Scientist: A lone tryptophan sits in the binding site of our target, a bacterial nucleotidyltransferase domain-containing protein. The binder is a three-helix miniprotein of 74 residues.

The target sequence is MPDMILNIINEYVASVKKIFGTYLRKVIVYGSYARGDYNEKSDIDIMFIVTLNENEIHEKFNDVCDIAFEYEMKYGIVISPIIKNDKHFEKWMEVLPFYQNVVKEGVCVYE

The starting binder is PSTAERRRGFELLNGFVDFSEAVVDRLEARFGDLRPQSDRFPAILEREIPRARAEGEIDAEEFDFFARLLRRLQ

The predicted pose of the binder on its target:
């Protein structure tokens, strides 16, 4: 993963941390930047694992997306966030193709 | 793209994950713990996506997005 991309990720994570505070447990980058097969059009695919329930996540999702859009305008790079509850992630991480892919290829950037 | 269009894209990603979870939850309710058979879930989801579209559980946009994402995960 290029240093420029990692710096953008760390700035974005710091901004999202202000929204979730102590409820933010883990952040995993997956997809092409995690695999190393990215190109100039690749999204930053990022999963936030939080101790909030689905309703609380929905309440904050717009803010997380708005910050992602600000970074897209600033850096020309699309950030694609997903937010999942920690117990939900633990349940599915060995079962569903999406979560298995995140576990297999993902790079933890916050814990 | 507008903020609303960007948000819709993020909602589609979350929707795929939720859809996948619901499919497995339903199968586990019928057949018990399916973790030993996790290698079969890509094929199961490949069949479930068109079934859900045909039964009106997901719309055309969701169908297209879910099908494309599942292919990329394999």
């Amino acid at each position: 993963m290029p240093d420029m991309i990692l710096n953008i990720i760390n700035e974005y994570v710091a901004s999202v941390k202000k929204i979730f505070g102590t409820y933010l447990r883990k952040v995993i980058v997956y997809g092409s930047y995690a695999r190393g097969d990215y190109n100039e059009k690749s999204d930053i695919d990022i999963m936030f694992i939080v101790t909030l329930n689905e309703n609380e996540i929905h309440e904050k999702f717009n803010d997380v997306c708005d910050i992602a859009f600000e970074y897209e305008m600033k850096y020309g790079i699309v950030i694609s966030p997903i937010i999942k509850n920690d117990k939900h992630f633990e349940k599915w991480m060995e079962v569903l193709p999406f979560y298995q892919n995140v576990v297999k290829e993902g790079v933890c950037v916050y814990e | 793209p507008s903020t609303a269009e960007r948000r819709r894209g993020f909602e589609l990603l979350n929707g795929f994950v939720d859809f996948s979870e619901a499919v497995v939850d339903r199968l586990e309710a019928r057949f018990g713990d399916l973790r030993p058979q996790s290698d079969r879930f890509p094929a199961i989801l490949e069949r479930e996506i068109p079934r859900a579209r045909a039964e009106g559980e997901i719309d055309a946009e969701e169908f297209d997005f879910f099908a494309r994402l599942l292919r990329r995960l394999q």

How do they meet?

Colleague: Every structure and binding verdict here comes from computation, not experiment. The binder's first helix runs across the site and reaches that tryptophan, W92. A loop and the other two helices meet the target's stretch from V95 to N101. We compare each mutant with the baseline, meaning the best design so far.

Scientist: What does N14→Q do in the binder's first helix?

Colleague: Predicted binding is much stronger, and this mutant becomes the baseline. N14 rests against target I82, whereas Q14 lies against target F61 and hydrogen-bonds to the backbone of I83. The extra methylene probably lets the amide reach that strand. Farther along, binder F16 meets target F98, binder E28 replaces D25 as the salt-bridge partner of target K91, and D25 hydrogen-bonds to target W92, although binder E21 loses its hydrogen bond to target H88.

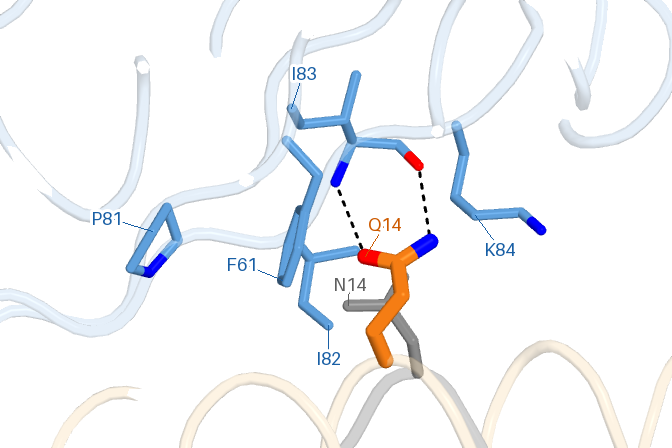
N14→Q is shown with the old side chain in gray, the new one in orange, and target F61, I82, I83 and their neighbours in blue. Dashes in these pictures mark polar contacts in a single prediction; the discussion ignores those that don't recur across predictions.

Scientist: And R6→W, near the start of that helix?

Colleague: It ranks far worse, so R6 stays. The arginine forms a salt bridge with target E72 and leans on F69 and V78. Tryptophan touches target C65, A68 and F69 and hydrogen-bonds to E72, but cannot pair charges. Binder Q14 also loses its hold on target F61 and I83, so the bulky ring may disturb how the helix sits.

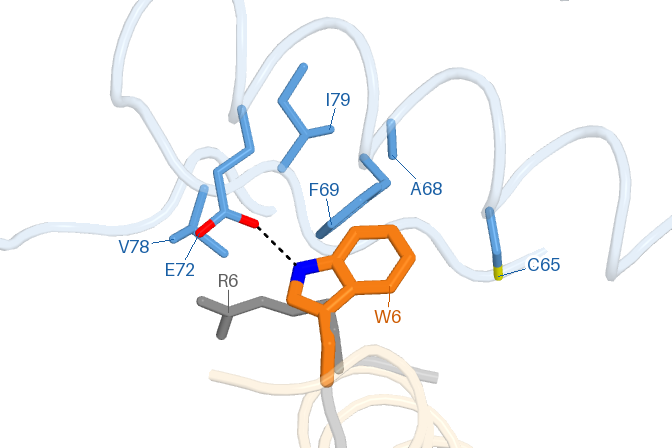
R6→W is shown with target C65, A68, F69, E72 and V78.

Scientist: What about L69→M in the binder's third helix?

Colleague: Predicted binding is about the same, and the baseline keeps leucine. L69 only grazes target F98. Methionine makes fuller contact with that ring, but binder L13 loses its own, so the two changes may cancel.

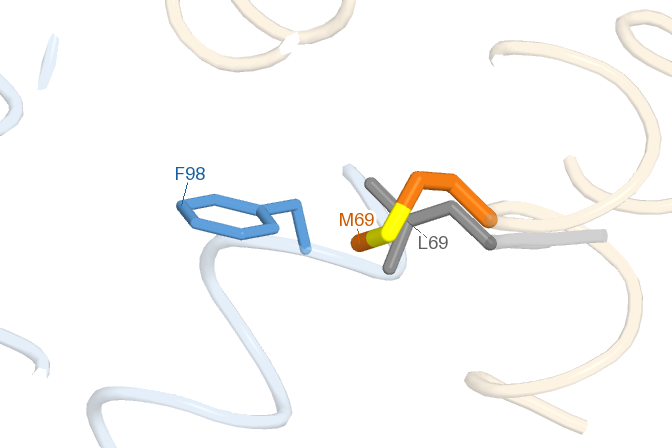
Binder L69→M appears beside target F98.

Scientist: Back in the first helix, how does Q14→I fare?

Colleague: The predicted effect is strongly negative, and Q14 remains. This mutant has no reliably modelled binding position, so its contacts are unknown. An isoleucine side chain cannot reproduce glutamine's hydrogen bond to the backbone of target I83, which is a plausible cause.

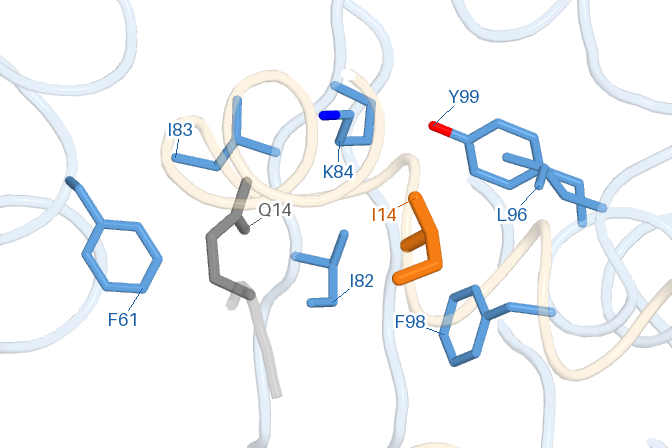
Q14→I is overlaid on the baseline's pose, with target F61, I82, I83 and K84.

Scientist: Suppose the binder takes V17→R, a turn farther along?

Colleague: Predicted binding is far weaker, so we keep valine. V17 nestles among target K84, F98 and Y99, while the arginine mutant cannot be placed with confidence. I would infer that a long, positive side chain fits poorly in a snug, largely nonpolar space bordered by a lysine.

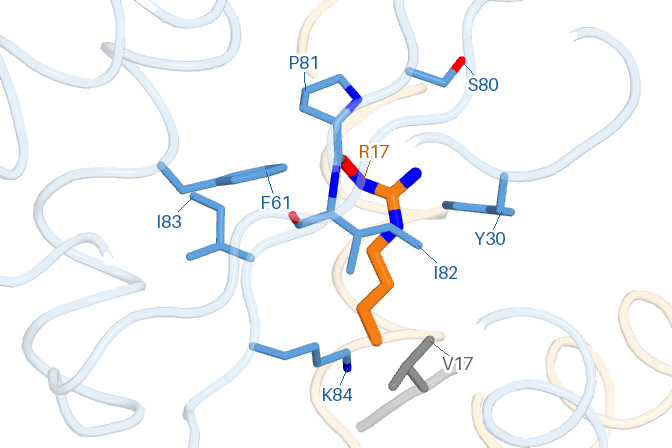
V17→R is drawn with target residues including F61, P81, I82 and K84.

Scientist: How about E21→W on the same helix?

Colleague: That mutant ranks far worse and is set aside. E21 forms a salt bridge with target K84, hydrogen-bonds to Y99 and touches L96. Tryptophan keeps the Y99 and L96 interactions and lies against target E54, K84 and H88, but the salt bridge goes, as does the hydrogen bond from binder D25 to target W92. The charge pair seems worth more than added bulk, even though glutamate sits near the negative E54.

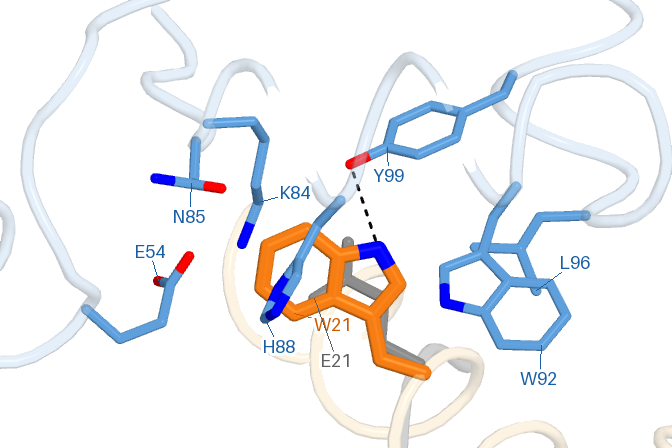
E21→W is shown among target E54, K84, H88, W92, L96 and Y99.

Scientist: What happens with T3→R, near the binder's amino terminus?

Colleague: Predicted binding is stronger, and R3 joins Q14 in the baseline. Threonine simply touches target F69. Arginine preserves that contact and adds a salt bridge to target D66. With no other contacts changing, the new charge pair is the likely reason.

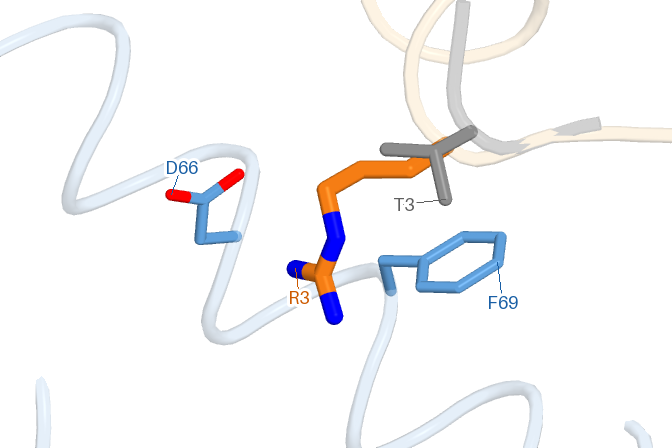
T3→R appears with target D66 and F69.

Scientist: The binder's loop after the first helix carries R35. What does R35→A do?

Colleague: Its predicted effect is negative, so it is not carried forward. R35 lies along target E94 and V95, while alanine scarcely reaches V95. Target W92 also loses its contact with binder L34 and its hydrogen bond with binder D25, which pairs with target K91 instead. The long side chain may help to seat the loop.

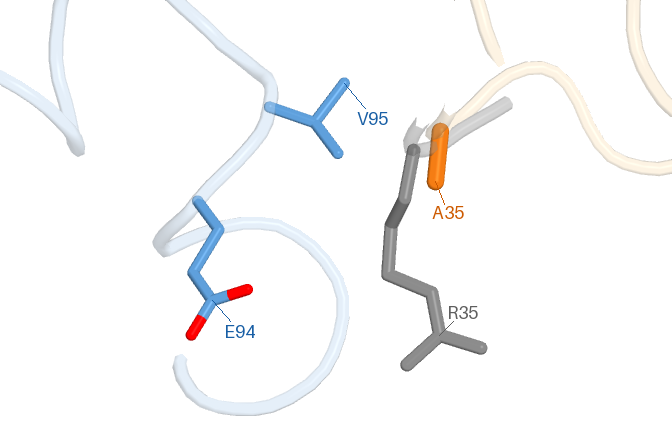
R35→A is drawn beside target E94 and V95.

Scientist: And R35→I at the same position?

Colleague: It ranks far worse than the baseline, which retains arginine. Isoleucine touches target V95 but not E94. Around target W92, binder L34 and E28 lose contact, and D25 still touches the ring but no longer hydrogen-bonds to it. Both replacements suggest that reaching E94 matters, though the contacts do not clearly explain why isoleucine costs more.

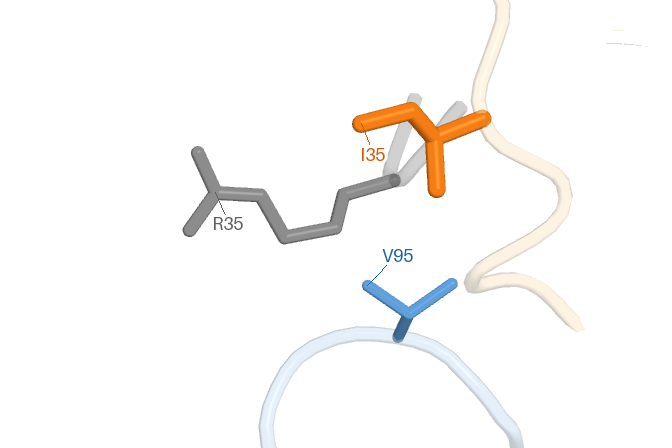
R35→I is shown by target V95, with the baseline binder overlaid on the mutant's pose.

Scientist: What comes of R7→T in the first helix?

Colleague: The predicted effect is neutral, and R7 stays. Arginine hydrogen-bonds to target N62, whereas threonine only brushes N62 and C65. That bond apparently contributes little, perhaps because water can satisfy the same groups.

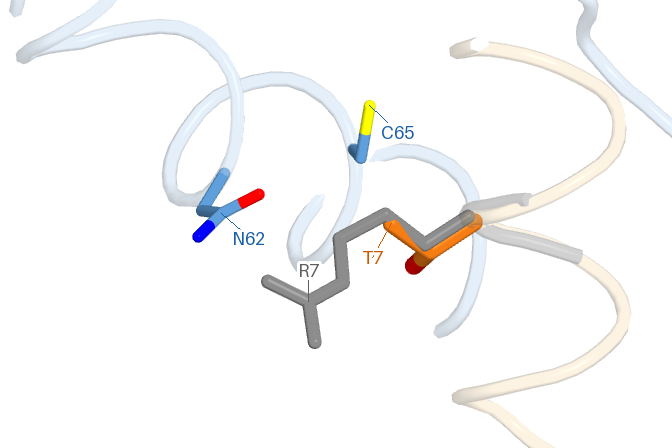
R7→T appears with target N62 and C65.

Scientist: How does P1→G compare, at the very tip of the binder?

Colleague: It ranks about the same, leaving the baseline as it is. Proline skims target F69 and E72, and glycine skims only F69. There seems to be little interaction here to lose.

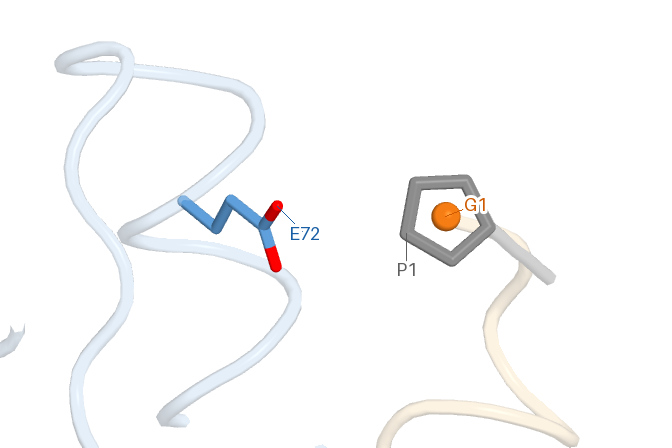
P1→G is drawn near target E72.

Scientist: Moving to the binder's second helix, what about F41→R?

Colleague: Predicted binding is much weaker, so the mutation is dropped. Both side chains touch target V95 and P97, but arginine brings a charge to that nonpolar patch, which is probably costly. Elsewhere, binder L13 leaves target F98, and binder R7 and D25 lose their hydrogen bonds to target N62 and W92, respectively.

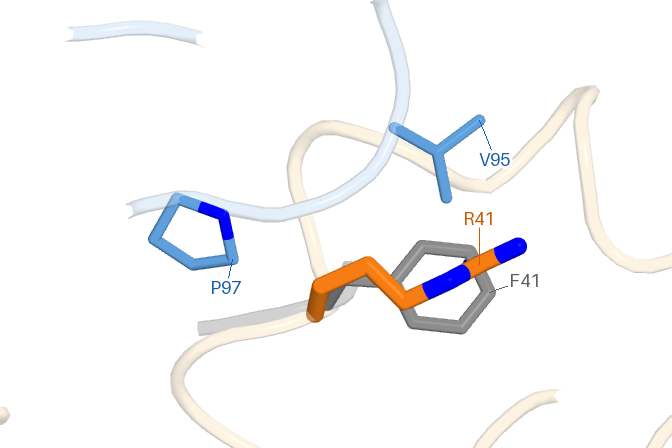
F41→R is shown against target V95 and P97.

Scientist: And S38→I, a turn earlier?

Colleague: There is no real change in predicted binding, and serine is retained. Either residue contacts target V95. Binder L70 picks up target P97 while binder R35 gives up V95, so the packing seems to be redistributed without a net gain.

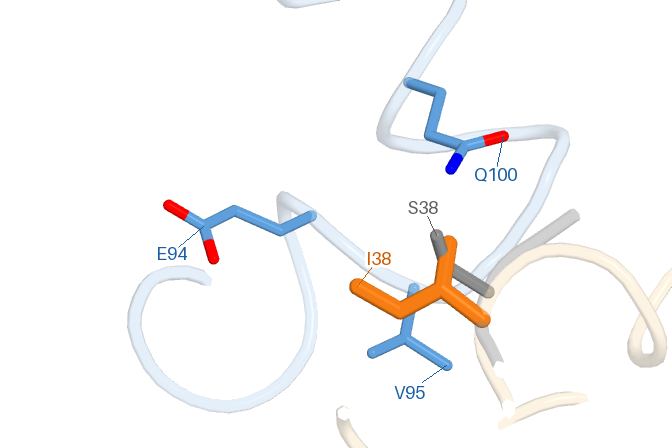
S38→I appears with target E94, V95 and Q100.

Scientist: What does F10→L do in the first helix?

Colleague: It ranks roughly level with the baseline, so F10 stays. Phenylalanine sits between a target helix, at F61, C65 and A68, and a strand, at I79, S80 and P81. Leucine lets go of A68 and I79 but keeps the rest and adds target F69, which binder R7 now touches too. A sizeable hydrophobic side chain appears sufficient, with or without a ring.

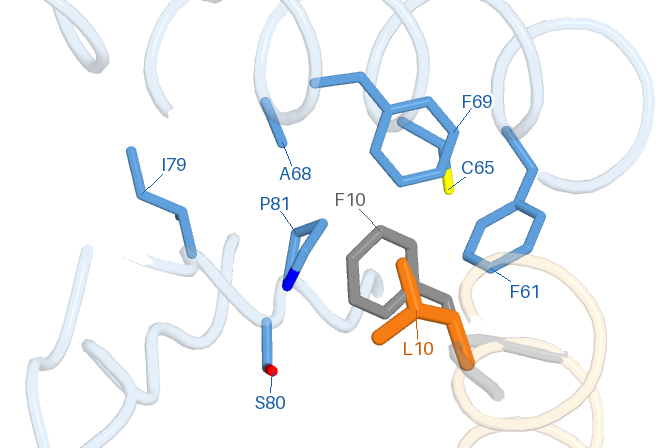
F10→L is shown among target F61, C65, A68, F69, I79, S80 and P81.

Scientist: And next door, E11→Q?

Colleague: Predicted binding is essentially unchanged, and the baseline keeps glutamate. E11 hardly reaches target F61 and N62, while glutamine settles against F61 and hydrogen-bonds to N62. However, binder R7 loses its own bond to N62, so this looks like an exchange of partners.

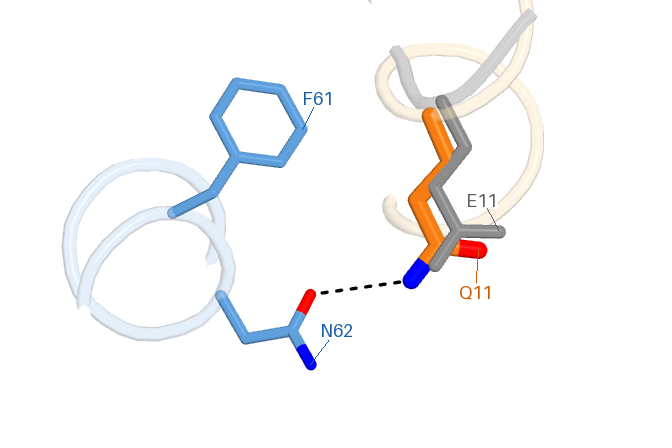
E11→Q is drawn with target F61 and N62.

Scientist: How does the second helix respond to F41→W?

Colleague: The predicted effect is negative, and the baseline stands. Tryptophan keeps phenylalanine's contact with target V95 but not with P97. Binder L34 and D25 lose their interactions with target W92, and binder R7 loses its hydrogen bond to target N62. The larger ring may nudge the binder out of position.

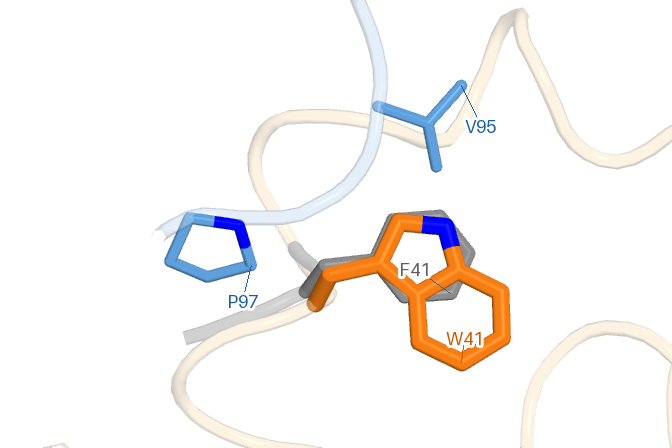
F41→W appears beside target V95 and P97.

Scientist: What about Q14→Y in the first helix?

Colleague: It ranks far worse, so glutamine stays. No dependable arrangement of the complex emerges. Tyrosine can form hydrogen bonds, but its hydroxyl sits at the end of a rigid ring, probably ill placed to replace glutamine's link to the backbone of target I83.

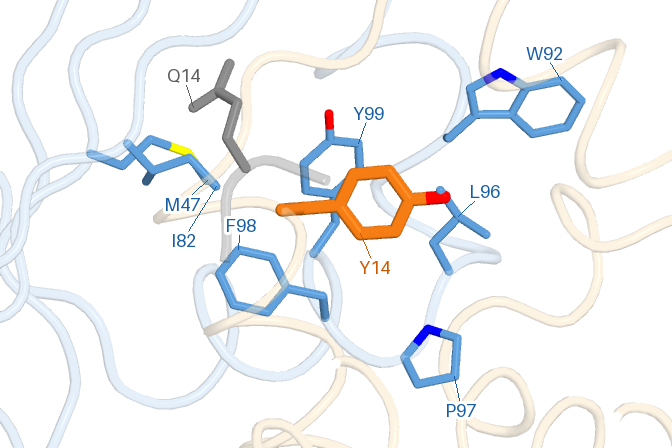
Q14→Y is overlaid on the baseline's pose, with target I82, W92, L96, F98 and Y99.

Scientist: And Q14→F, without the hydroxyl?

Colleague: Predicted binding is again far weaker, and the mutation is left out. This pose is also too uncertain to read contacts from. Taken with asparagine, isoleucine and tyrosine, it suggests that the space by target F61 and I83 favors a slim amide with enough reach.

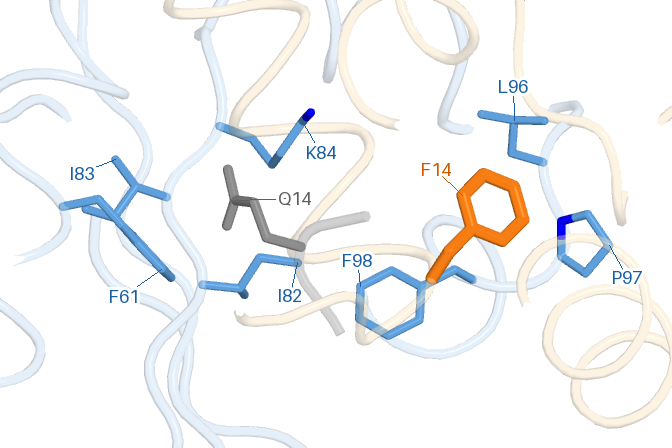
Q14→F is overlaid on the baseline's pose, with target F61, I82, I83, K84 and F98.

Scientist: What does F41→I do in the second helix?

Colleague: The predicted effect is positive, and I41 enters the baseline. Isoleucine keeps target V95 and releases P97, while binder L34 takes over from R35 in touching V95. Tryptophan also releases P97 yet ranks worse, so that loss alone explains neither result. A compact, uncharged side chain may let the neighbouring loop settle better than a ring or an arginine does.

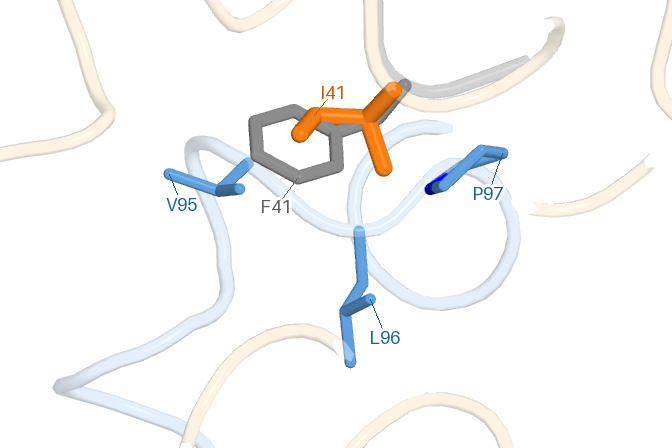
F41→I is shown with target V95, L96 and P97.

Scientist: Which design ranks best overall?

Colleague: The one carrying T3→R, N14→Q and F41→I. Its predicted binding is far stronger than the starting binder's, and its interface is modelled with confidence.

Its sequence is PSRAERRRGFELLQGFVDFSEAVVDRLEARFGDLRPQSDRIPAILEREIPRARAEGEIDAEEFDFFARLLRRLQ

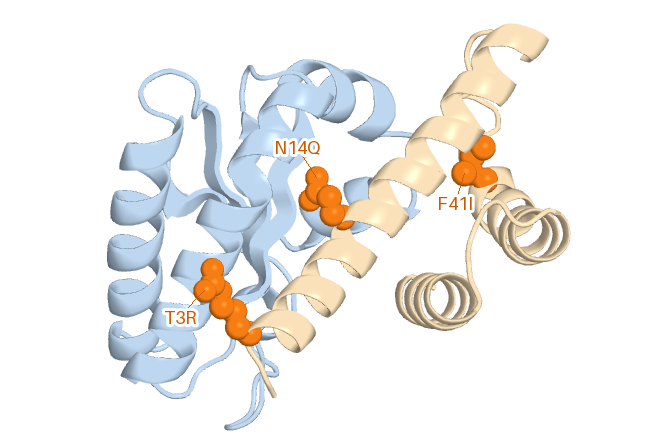
The whole final complex has the target in pale blue and the binder in pale orange, with orange spheres marking the side chains changed by T3→R, N14→Q and F41→I.

Scientist: So what does this target want from a binder?

Colleague: The predictions favor a first helix that combines hydrophobic packing with a well-placed amide. Binder Q14 reaches the backbone of target I83, flanked by phenylalanine or leucine at position 10 and a small nonpolar valine at 17. Around these, they favor complementary charges: binder R3 with target D66, binder R6 with target E72, and binder E21 with target K84. Beyond that helix, they prefer arginine at binder position 35, beside target E94, and a compact hydrophobic residue such as isoleucine at 41, against target V95.

The substitutions at binder positions 1, 7, 11, 38 and 69 make little predicted difference. What the predictions disfavor is a ring or a branched hydrophobic side chain at 14, arginine at 17 or 41, a short nonpolar residue at 35, and tryptophan, whether it adds bulk at 41 or replaces a salt bridge at 6 or 21.